Mutational analysis of a nanobody designed against a transcriptional repressor

A loop cysteine, flanked by a glutamine and a histidine, marked one side of the binding site on the target, a transcriptional repressor from Erysipelotrichaceae (possibly a single domain of it). The site extended from there to a pair of helices and the loop joining them. The binder was a 125-residue nanobody. All structures and binding outcomes reported here were predicted by computer, and none was measured.

Target sequence: MRLTKHRKQILDIFMESLDNLYSADMLYEVLDKQINIATIYRTLELFQKEGLLAKSIIDGSAYYYYTAKDHHHYMICLQCHSKIKIDCMVHHAIDDTASKEGFQVKQHDLTVYGYCKNCHK

Starting nanobody: QVQLQESGGGLVQPGGSLRLSCAASGLASRIEMTGWFRQAPGKEREFVAMINRFTEFTDYADSVKGRFTISRDNGKNTVYLQMDSLKPEDTAVYYCAASIRNSPDYRSPEVYDSWGQGTQVTVSS

Predicted complex (target, then binder):
């Protein structure tokens, strides 16, 4: 994948704030509206396809976060959008079952949604 | 990269009101969270309130709930702290803080990247 000027600007935002979730509208505002929304949308889809970003749907809206080739899973707070890393305890079970069945694992996704310590009351 | 300037402090009688403002400049478009902290003489800086710019999530210290309201002006990169029913124990220097990160540890000063210089609030009988 080639990093154009706008693609680098968008990727740098994710790299500078690894804990954050961003929608296209949020990036539009963070970039002071200097990159049009269609370009941002296409860039987010490209980065997800290339495995740089993961996508989460919260209340019907798409949010993205930096994952690269990260094998960790996350809990996402539905209210404040905090992202908490968790280790995947089932990774070995998946590998063991795949070996027994002759299944070639391409990827797996696990995201836990709920409310963080500040939001569950 | 982000500069914060507080205003609106002053002297007020118990039961009175003040509105603090925190104006952000520089790379203010990057701000995710804005918080208010306060420090009374001889005490540590303590959390007062926070607002997330995009989710509009807010939280408050128990000591100010129902009396203080944090809000945001989208057009001016300004966050406000409306302080009602002020008490002598609210006397402190009030600091505005901002972070480009969304963190569940927003009550901790350590998660904030930028700080204002503070504005004095004095509540005297």
């Amino acid at each position: 994948m080639r990093l154009t000027k706008h693609r680098k600007q968008i990727l740098d935002i994710f790299m500078e704030s690894l804990d954050n979730l961003y929608s296209a509208d949020m990036l539009y505002e963070v970039l002071d509206k200097q990159i049009n929304i269609a370009t941002i949308y296409r860039t987010l889809e490209l980065f997800q396809k290339e495995g740089l970003l993961a996508k989460s749907i919260i209340d019907g809206s798409a949010y993205y976060y930096y994952t690269a080739k990260d094998h960790h899973h996350y809990m996402i707070c539905l209210q404040c959008h905090s992202k908490i890393k968790i280790d995947c305890m089932v990774h070995h079970a998946i590998d063991d079952t795949a070996s027994k069945e002759g299944f070639q694992v391409k990827q797996h996704d696990l995201t836990v949604y709920g409310y963080c310590k500040n939001c569950h009351k | 990269q982000v500069q914060l300037q507080e205003s609106g402090g002053g002297l007020v009688q118990p039961g009175g009101s003040l509105r603090l403002s925190c104006a952000a400049s520089g790379l203010a478009s990057r701000i995710e969270m804005t918080g208010w902290f306060r420090q009374a003489p001889g005490k540590e800086r303590e959390f007062v309130a926070m607002i997330n710019r995009f989710t509009e999530f807010t939280d408050y210290a128990d000591s100010v709930k129902g009396r203080f309201t944090i809000s945001r002006d989208n057009g001016k990169n300004t966050v406000y702290l409306q302080m009602d029913s002020l008490k002598p124990e609210d006397t402190a220097v009030y600091y505005c803080a901002a972070s480009i990160r969304n963190s569940p540890d927003y009550r901790s000063p350590e998660v904030y990247d930028s700080w204002g210089q503070g504005t004095q609030v004095t509540v005297s009988s």

Numbering is sequential along each chain rather than by an antibody scheme, and residues belong to the binder unless assigned to the target. Each mutant was built on, and compared with, the best design so far, called the template.

1. F57I+N102K. F57, in CDR2, lay against target Q79, C80 and C119. N102, in CDR3, hydrogen-bonded to the backbone of target C80 and H81, and through its own backbone to target N20. The mutant scored below the starting design and was discarded. I57 did not reach target C119, and K102 lay along target C80, H81 and S82 without the bond to H81. R30 also lost its bond to target S17. Either mutation could have been responsible.

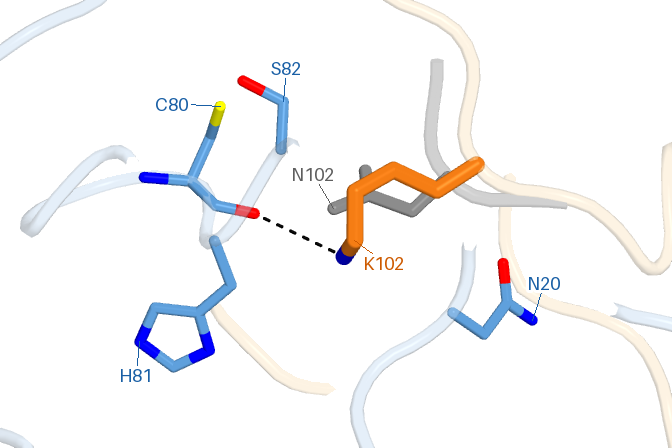
N102K beside target N20, C80, H81 and S82, with the old side chain in gray, the new one in orange and target residues in blue. Dashes in these pictures mark polar contacts in a single prediction; some don't hold up in repeat predictions, and the text doesn't count them.

2. S29K+E32Y. In CDR1, S29 touched target V30 and hydrogen-bonded to its backbone and to target D32, while E32 only grazed target N20, Y22 and M26. Predicted affinity increased, and the mutant became the template. K29 formed a salt bridge with target D32. Y32 packed against target N20, Y22 and M26 and hydrogen-bonded to the backbone of target L21. A complementary charge and a ring covering a partly nonpolar surface may both have contributed.

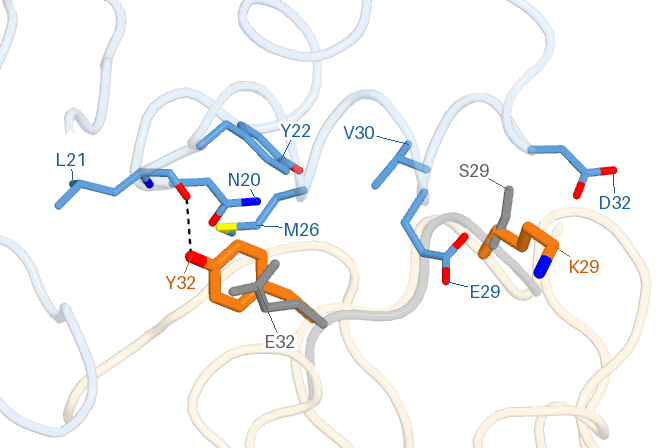
E32Y and S29K with target N20, L21, Y22, M26, E29, V30 and D32.

3. R53S+I100L+R101S+Y106W. R53 brushed target E29, and R101 brushed target E16 and N20. The backbone of I100 bonded to target S17 and N20, and Y106 rested on target N118. The modelled interface improved, and all four mutations were carried forward. L100 kept the backbone bonds, the two serines made little or no contact, and W106 reached target C80 as well as N118. The larger ring or the removal of two poorly engaged arginines might explain the gain.

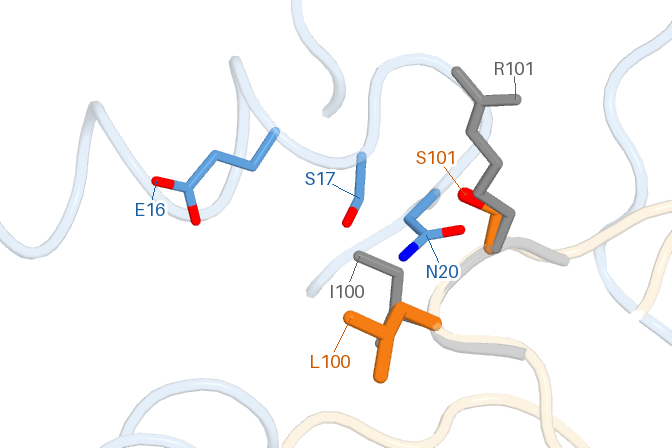
I100L and R101S near target E16, S17 and N20.

4. F57L+S103G. In this template F57 contacted target Q79 and C119, and S103 lay at the edge of target S82. Predicted affinity was essentially unchanged, so the template stood. L57 exchanged target C119 for C80, and the G103 backbone bonded to target S82. P104 gained contact with target I84 and C116, while L100 lost its bond to target S17. These shifts may have offset one another.

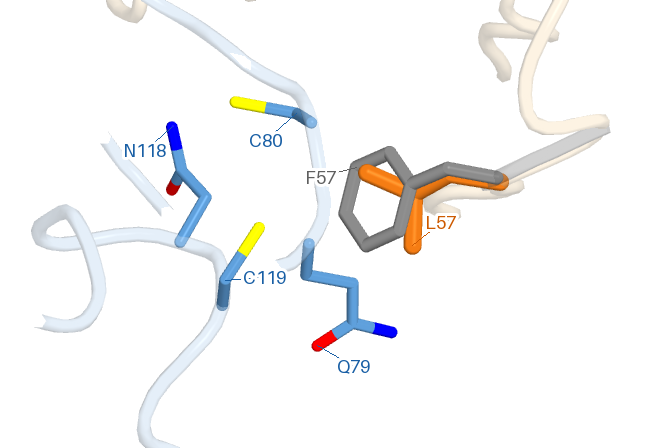
F57L with target Q79, C80, N118 and C119.

5. S101N+P104L. S101 skimmed target S17 and N20, whereas P104 sat on target S82 and made a backbone bond to target N118. The mutant scored level with the template and was not adopted. N101 remained peripheral. L104 kept the proline's contacts and extended to target I84 and C116, but the salt bridge between D105 and target K117 disappeared, possibly cancelling the benefit of the added packing.

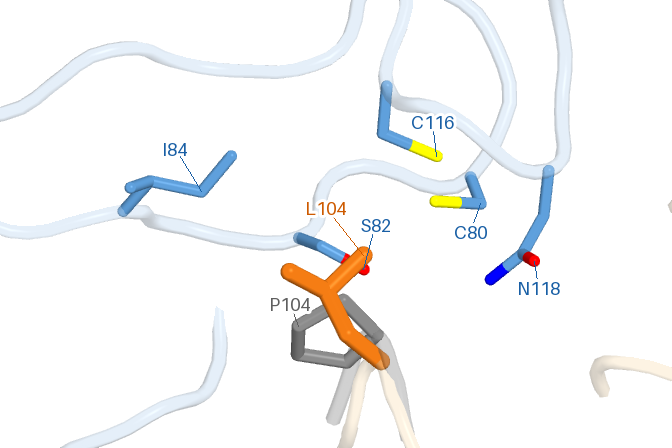
P104L with target C80, S82, I84, C116 and N118.

6. Y32W+F54D+D105N+R107H. Y32 covered target N20, Y22 and M26 and bonded to target L21. F54, in CDR2, packed on target Y22, M26 and V30. D105 paired with target K117, and R107 scarcely met target N118. The modelled interface deteriorated sharply, and the mutant was dropped. W32 retained only target N20 and D54 only target M26, N105 lost the salt bridge, and H107 stayed marginal. Placing a carboxylate on a hydrophobic patch was probably costly, although the other losses may have mattered too.

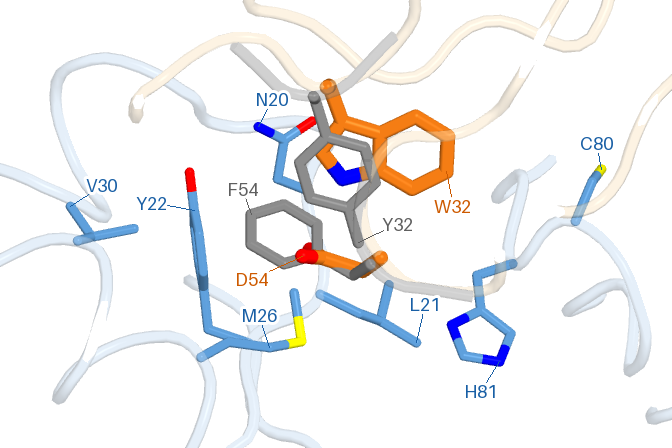
Y32W and F54D with target N20, L21, Y22, M26, V30, C80 and H81.

7. Y32M+F57S. These mutations replaced the rings lying on target N20, Y22 and M26 and on target Q79 and C119, respectively. Predicted affinity held steady, and the template was retained. M32 kept target N20 and M26 but lost Y22 and the bond to L21. S57 touched target Q79 and C80, and T55 settled against target C80 and H81. Neither ring appeared indispensable, perhaps because methionine still supplied nonpolar bulk and T55 compensated.

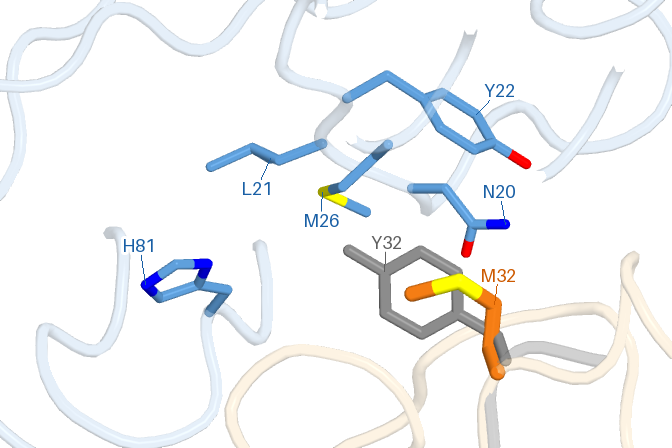
Y32M with target N20, L21, Y22, M26 and H81.

8. F54I+S101T. F54 spanned target Y22, M26 and V30, and S101 was only loosely near target S17 and N20. The mutant scored far below the template and was rejected. I54 reached target M26 alone, and T101 packed against target D19. K29 paired with target D32 but left target V30, and R30 lost its bond to target S17. If position 54 caused the decline, hydrophobicity alone could not replace the flat phenyl ring.

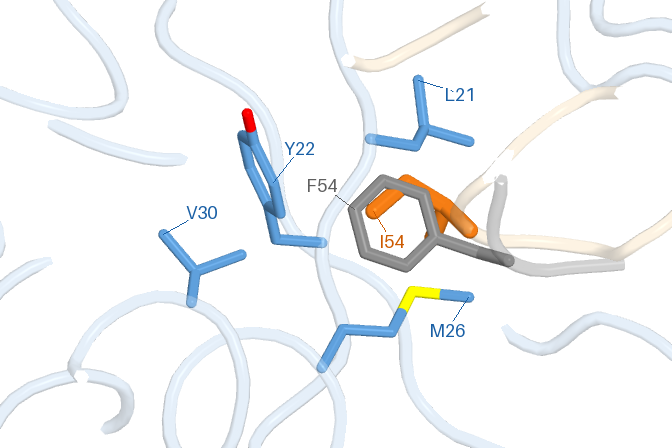
F54I with target L21, Y22, M26 and V30.

9. Y32H+L100D. Y32 lay across the target surface from N20 to M26, and L100 bonded through its backbone to target S17 and N20. A large decrease in predicted affinity followed, leaving the template in place. H32 hydrogen-bonded to target N20 and still touched Y22, but lost M26 and the bond to L21. D100 preserved the backbone bonds. Reduced nonpolar cover was one plausible cause; another was the new negative charge near a target segment containing E16 and D19.

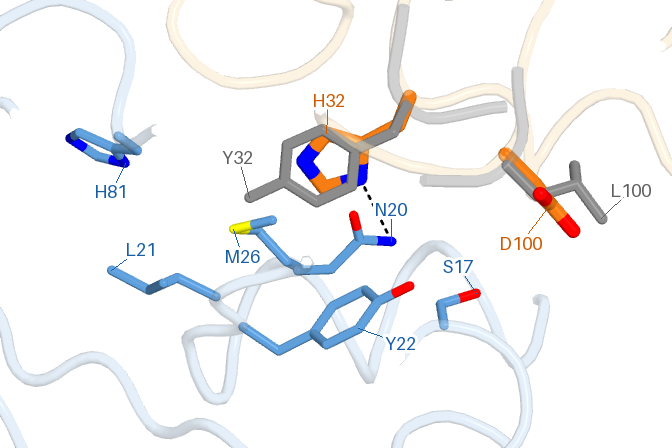
Y32H and L100D with target S17, N20, L21, Y22, M26 and H81.

10. Y32W+P104F. Y32 combined packing with its hydrogen bond to target L21, and P104 contacted target S82 and N118. The modelled interface deteriorated, and neither mutation was kept. W32 packed on target N20, L21, Y22 and M26 without that hydrogen bond, and F104 spread onto target I84, C116 and K117. The contacts did not readily explain the result, since both larger rings touched more of the target.

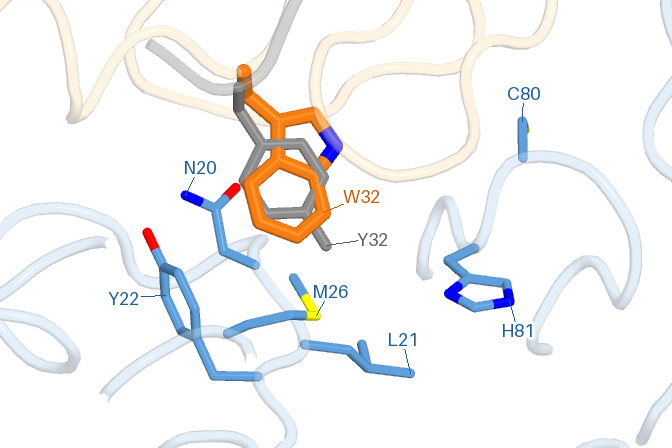
Y32W with target N20, L21, Y22, M26, C80 and H81.

11. N102M+W106V. N102 bonded to target N20 and to the backbone of target C80 and H81, and W106 lay on target C80 and N118. The mutant scored about the same as the template, which was kept. M102 preserved the bond to target N20 and replaced the others with packing on target C80 and S82, while V106 was nearly out of contact. New bonds from N52 and T55 to the backbone of target C80 and Q79, respectively, may have made up the difference.

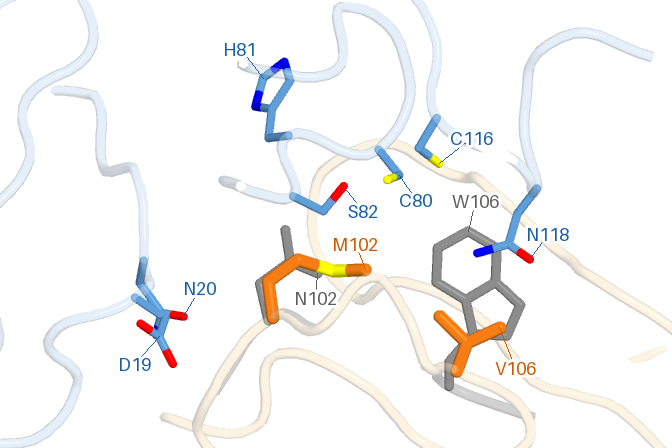
N102M and W106V with target D19, N20, C80, H81, S82, C116 and N118.

12. Y32E+F57L+S103P+W106T. Y32 packed on target N20, Y22 and M26, F57 on target Q79 and C119, and W106 on target C80 and N118; S103 just reached target S82. Predicted affinity decreased steeply, and the mutant was set aside. No reliable binding arrangement was obtained, so new contacts could not be assigned. Removing three aromatic side chains while constraining CDR3 with a proline may have been too disruptive.

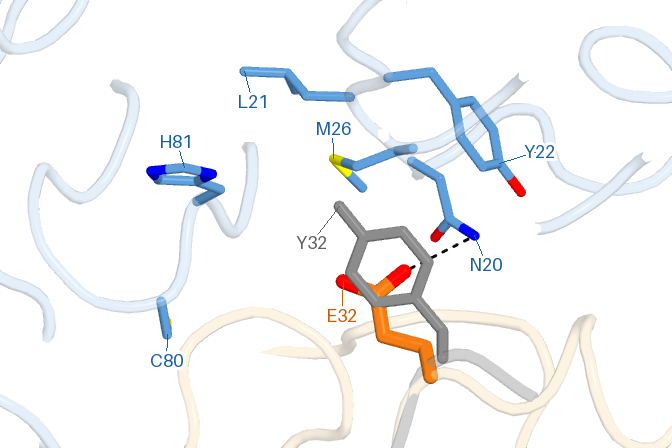
Y32E with target N20, L21, Y22, M26, C80 and H81.

13. F54Y+S101A. F54 rested on target Y22, M26 and V30, while S101 had only glancing contact with target S17 and N20. The mutant scored below the template and was not pursued. A101 stayed peripheral. Y54, like aspartate and isoleucine before it, retained only target M26. This suggested that the patch suited phenylalanine closely enough for even an added hydroxyl to disturb the fit, although position 54 was never mutated alone.

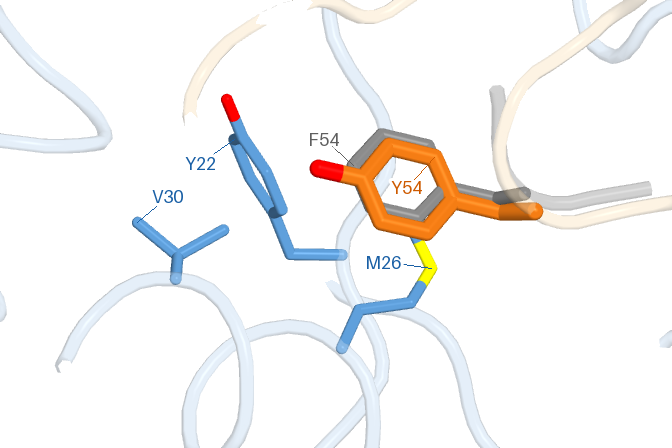
F54Y with target Y22, M26 and V30.

14. K29R+N52L. K29 touched target V30 but had no steady salt bridge in this template, and N52, in CDR2, grazed target C80. The modelled interface improved, making this mutant the new template. R29 packed on target V30 and D32 and formed a salt bridge with D32, and L52 packed on target C80. Arginine's broad charged group may have engaged the carboxylate more consistently, and leucine offered a nonpolar partner for the cysteine; their effects were not separated.

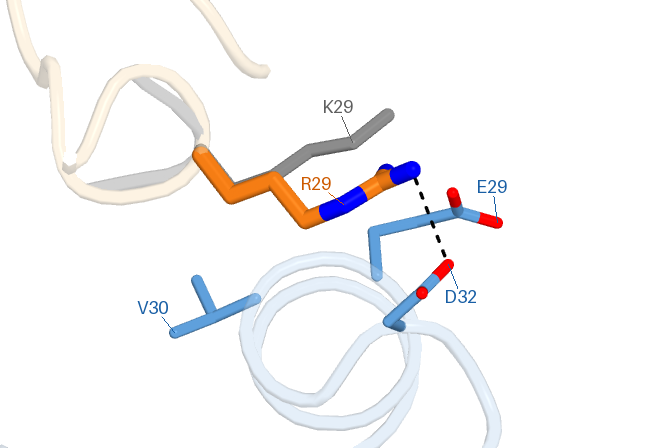
K29R with target E29, V30 and D32.

15. Y32A+F57L. Y32 still covered target N20, Y22 and M26 and bonded to target L21, while F57 contacted target Q79, C80 and C119. Predicted affinity decreased, so the template was retained. A32 only brushed target N20, L57 lost target C119, and N102 lost its bond to target H81. Because F57L had been tolerated in mutant 4, the loss of bulk at position 32 was the likelier cause.

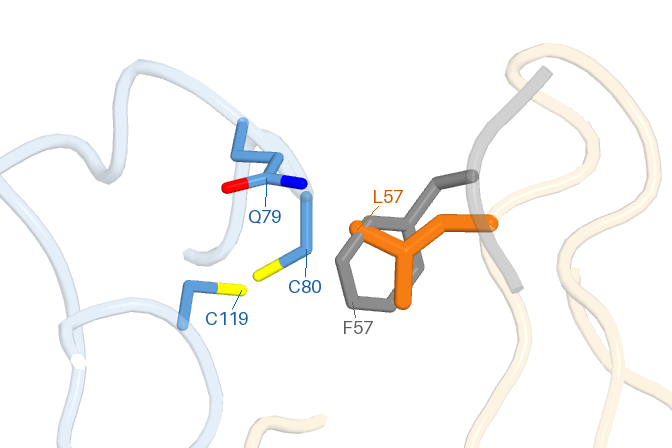
F57L with target Q79, C80 and C119.

16. Y32F+T55S+S101E+N102A. Y32 packed on target N20, Y22 and M26 and bonded to target L21, and N102 bonded to target N20, C80 and H81. T55 lightly touched target H81, as S101 did target S17 and N20. The mutant scored far below the template and was discarded. F32 kept the packing without the hydrogen bond, S55 made no lasting contact, and A102 retained only its backbone bond to target N20. E101 lay against target S17 and D19, close to the latter's negative charge. That repulsion and the lost hydrogen bonds probably acted together.

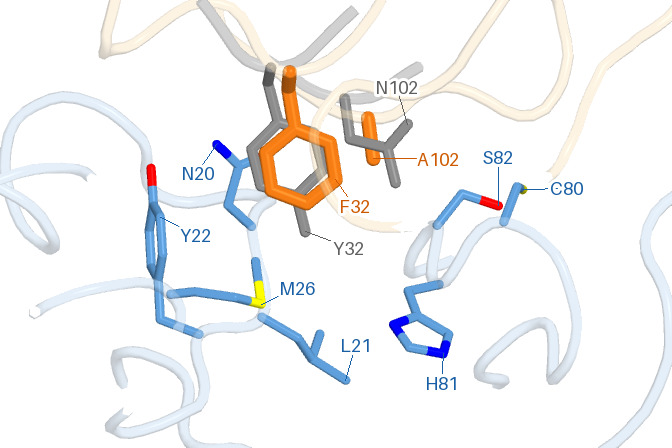
Y32F and N102A with target N20, L21, Y22, M26, C80, H81 and S82.

Mutant 14 was the best design overall. It carried S29R+E32Y+N52L+R53S+I100L+R101S+Y106W, scored far above the starting nanobody and had a confidently predicted interface.

Final nanobody: QVQLQESGGGLVQPGGSLRLSCAASGLARRIYMTGWFRQAPGKEREFVAMILSFTEFTDYADSVKGRFTISRDNGKNTVYLQMDSLKPEDTAVYYCAASLSNSPDWRSPEVYDSWGQGTQVTVSS

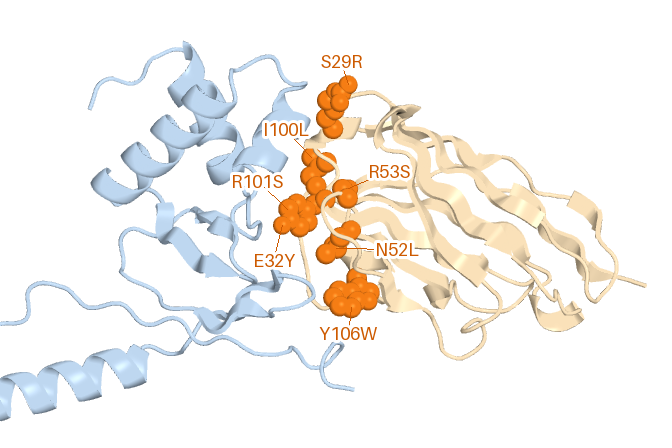
The whole final complex, with the target in pale blue, the binder in pale orange and side chains that differ from the start as orange spheres.

Although no mutation was tested alone, the predictions favored a consistent pattern. On the helical side, they favored arginines at positions 29 and 30, paired with target D32 and E16. Beside these, tyrosine at 32 covered target N20, Y22 and M26 and bonded to the L21 backbone, with methionine the only replacement seen without a decline. Phenylalanine at 54 covered target M26 and V30, and every mutant that replaced it scored lower.

Around target C80, the predictions favored nonpolar packing from L52, F57 and W106, together with hydrogen bonds from N102 to the target backbone, though positions 57, 102 and 106 each tolerated some substitution. The backbones of L100, N102 and P104 held target N20 and N118, and D105 paired with target K117. The changes to avoid were replacing F54, shrinking or charging position 32, placing acidic side chains at 100 or 101 near target E16 and D19, and enlarging positions 32 and 104 together merely to add contact.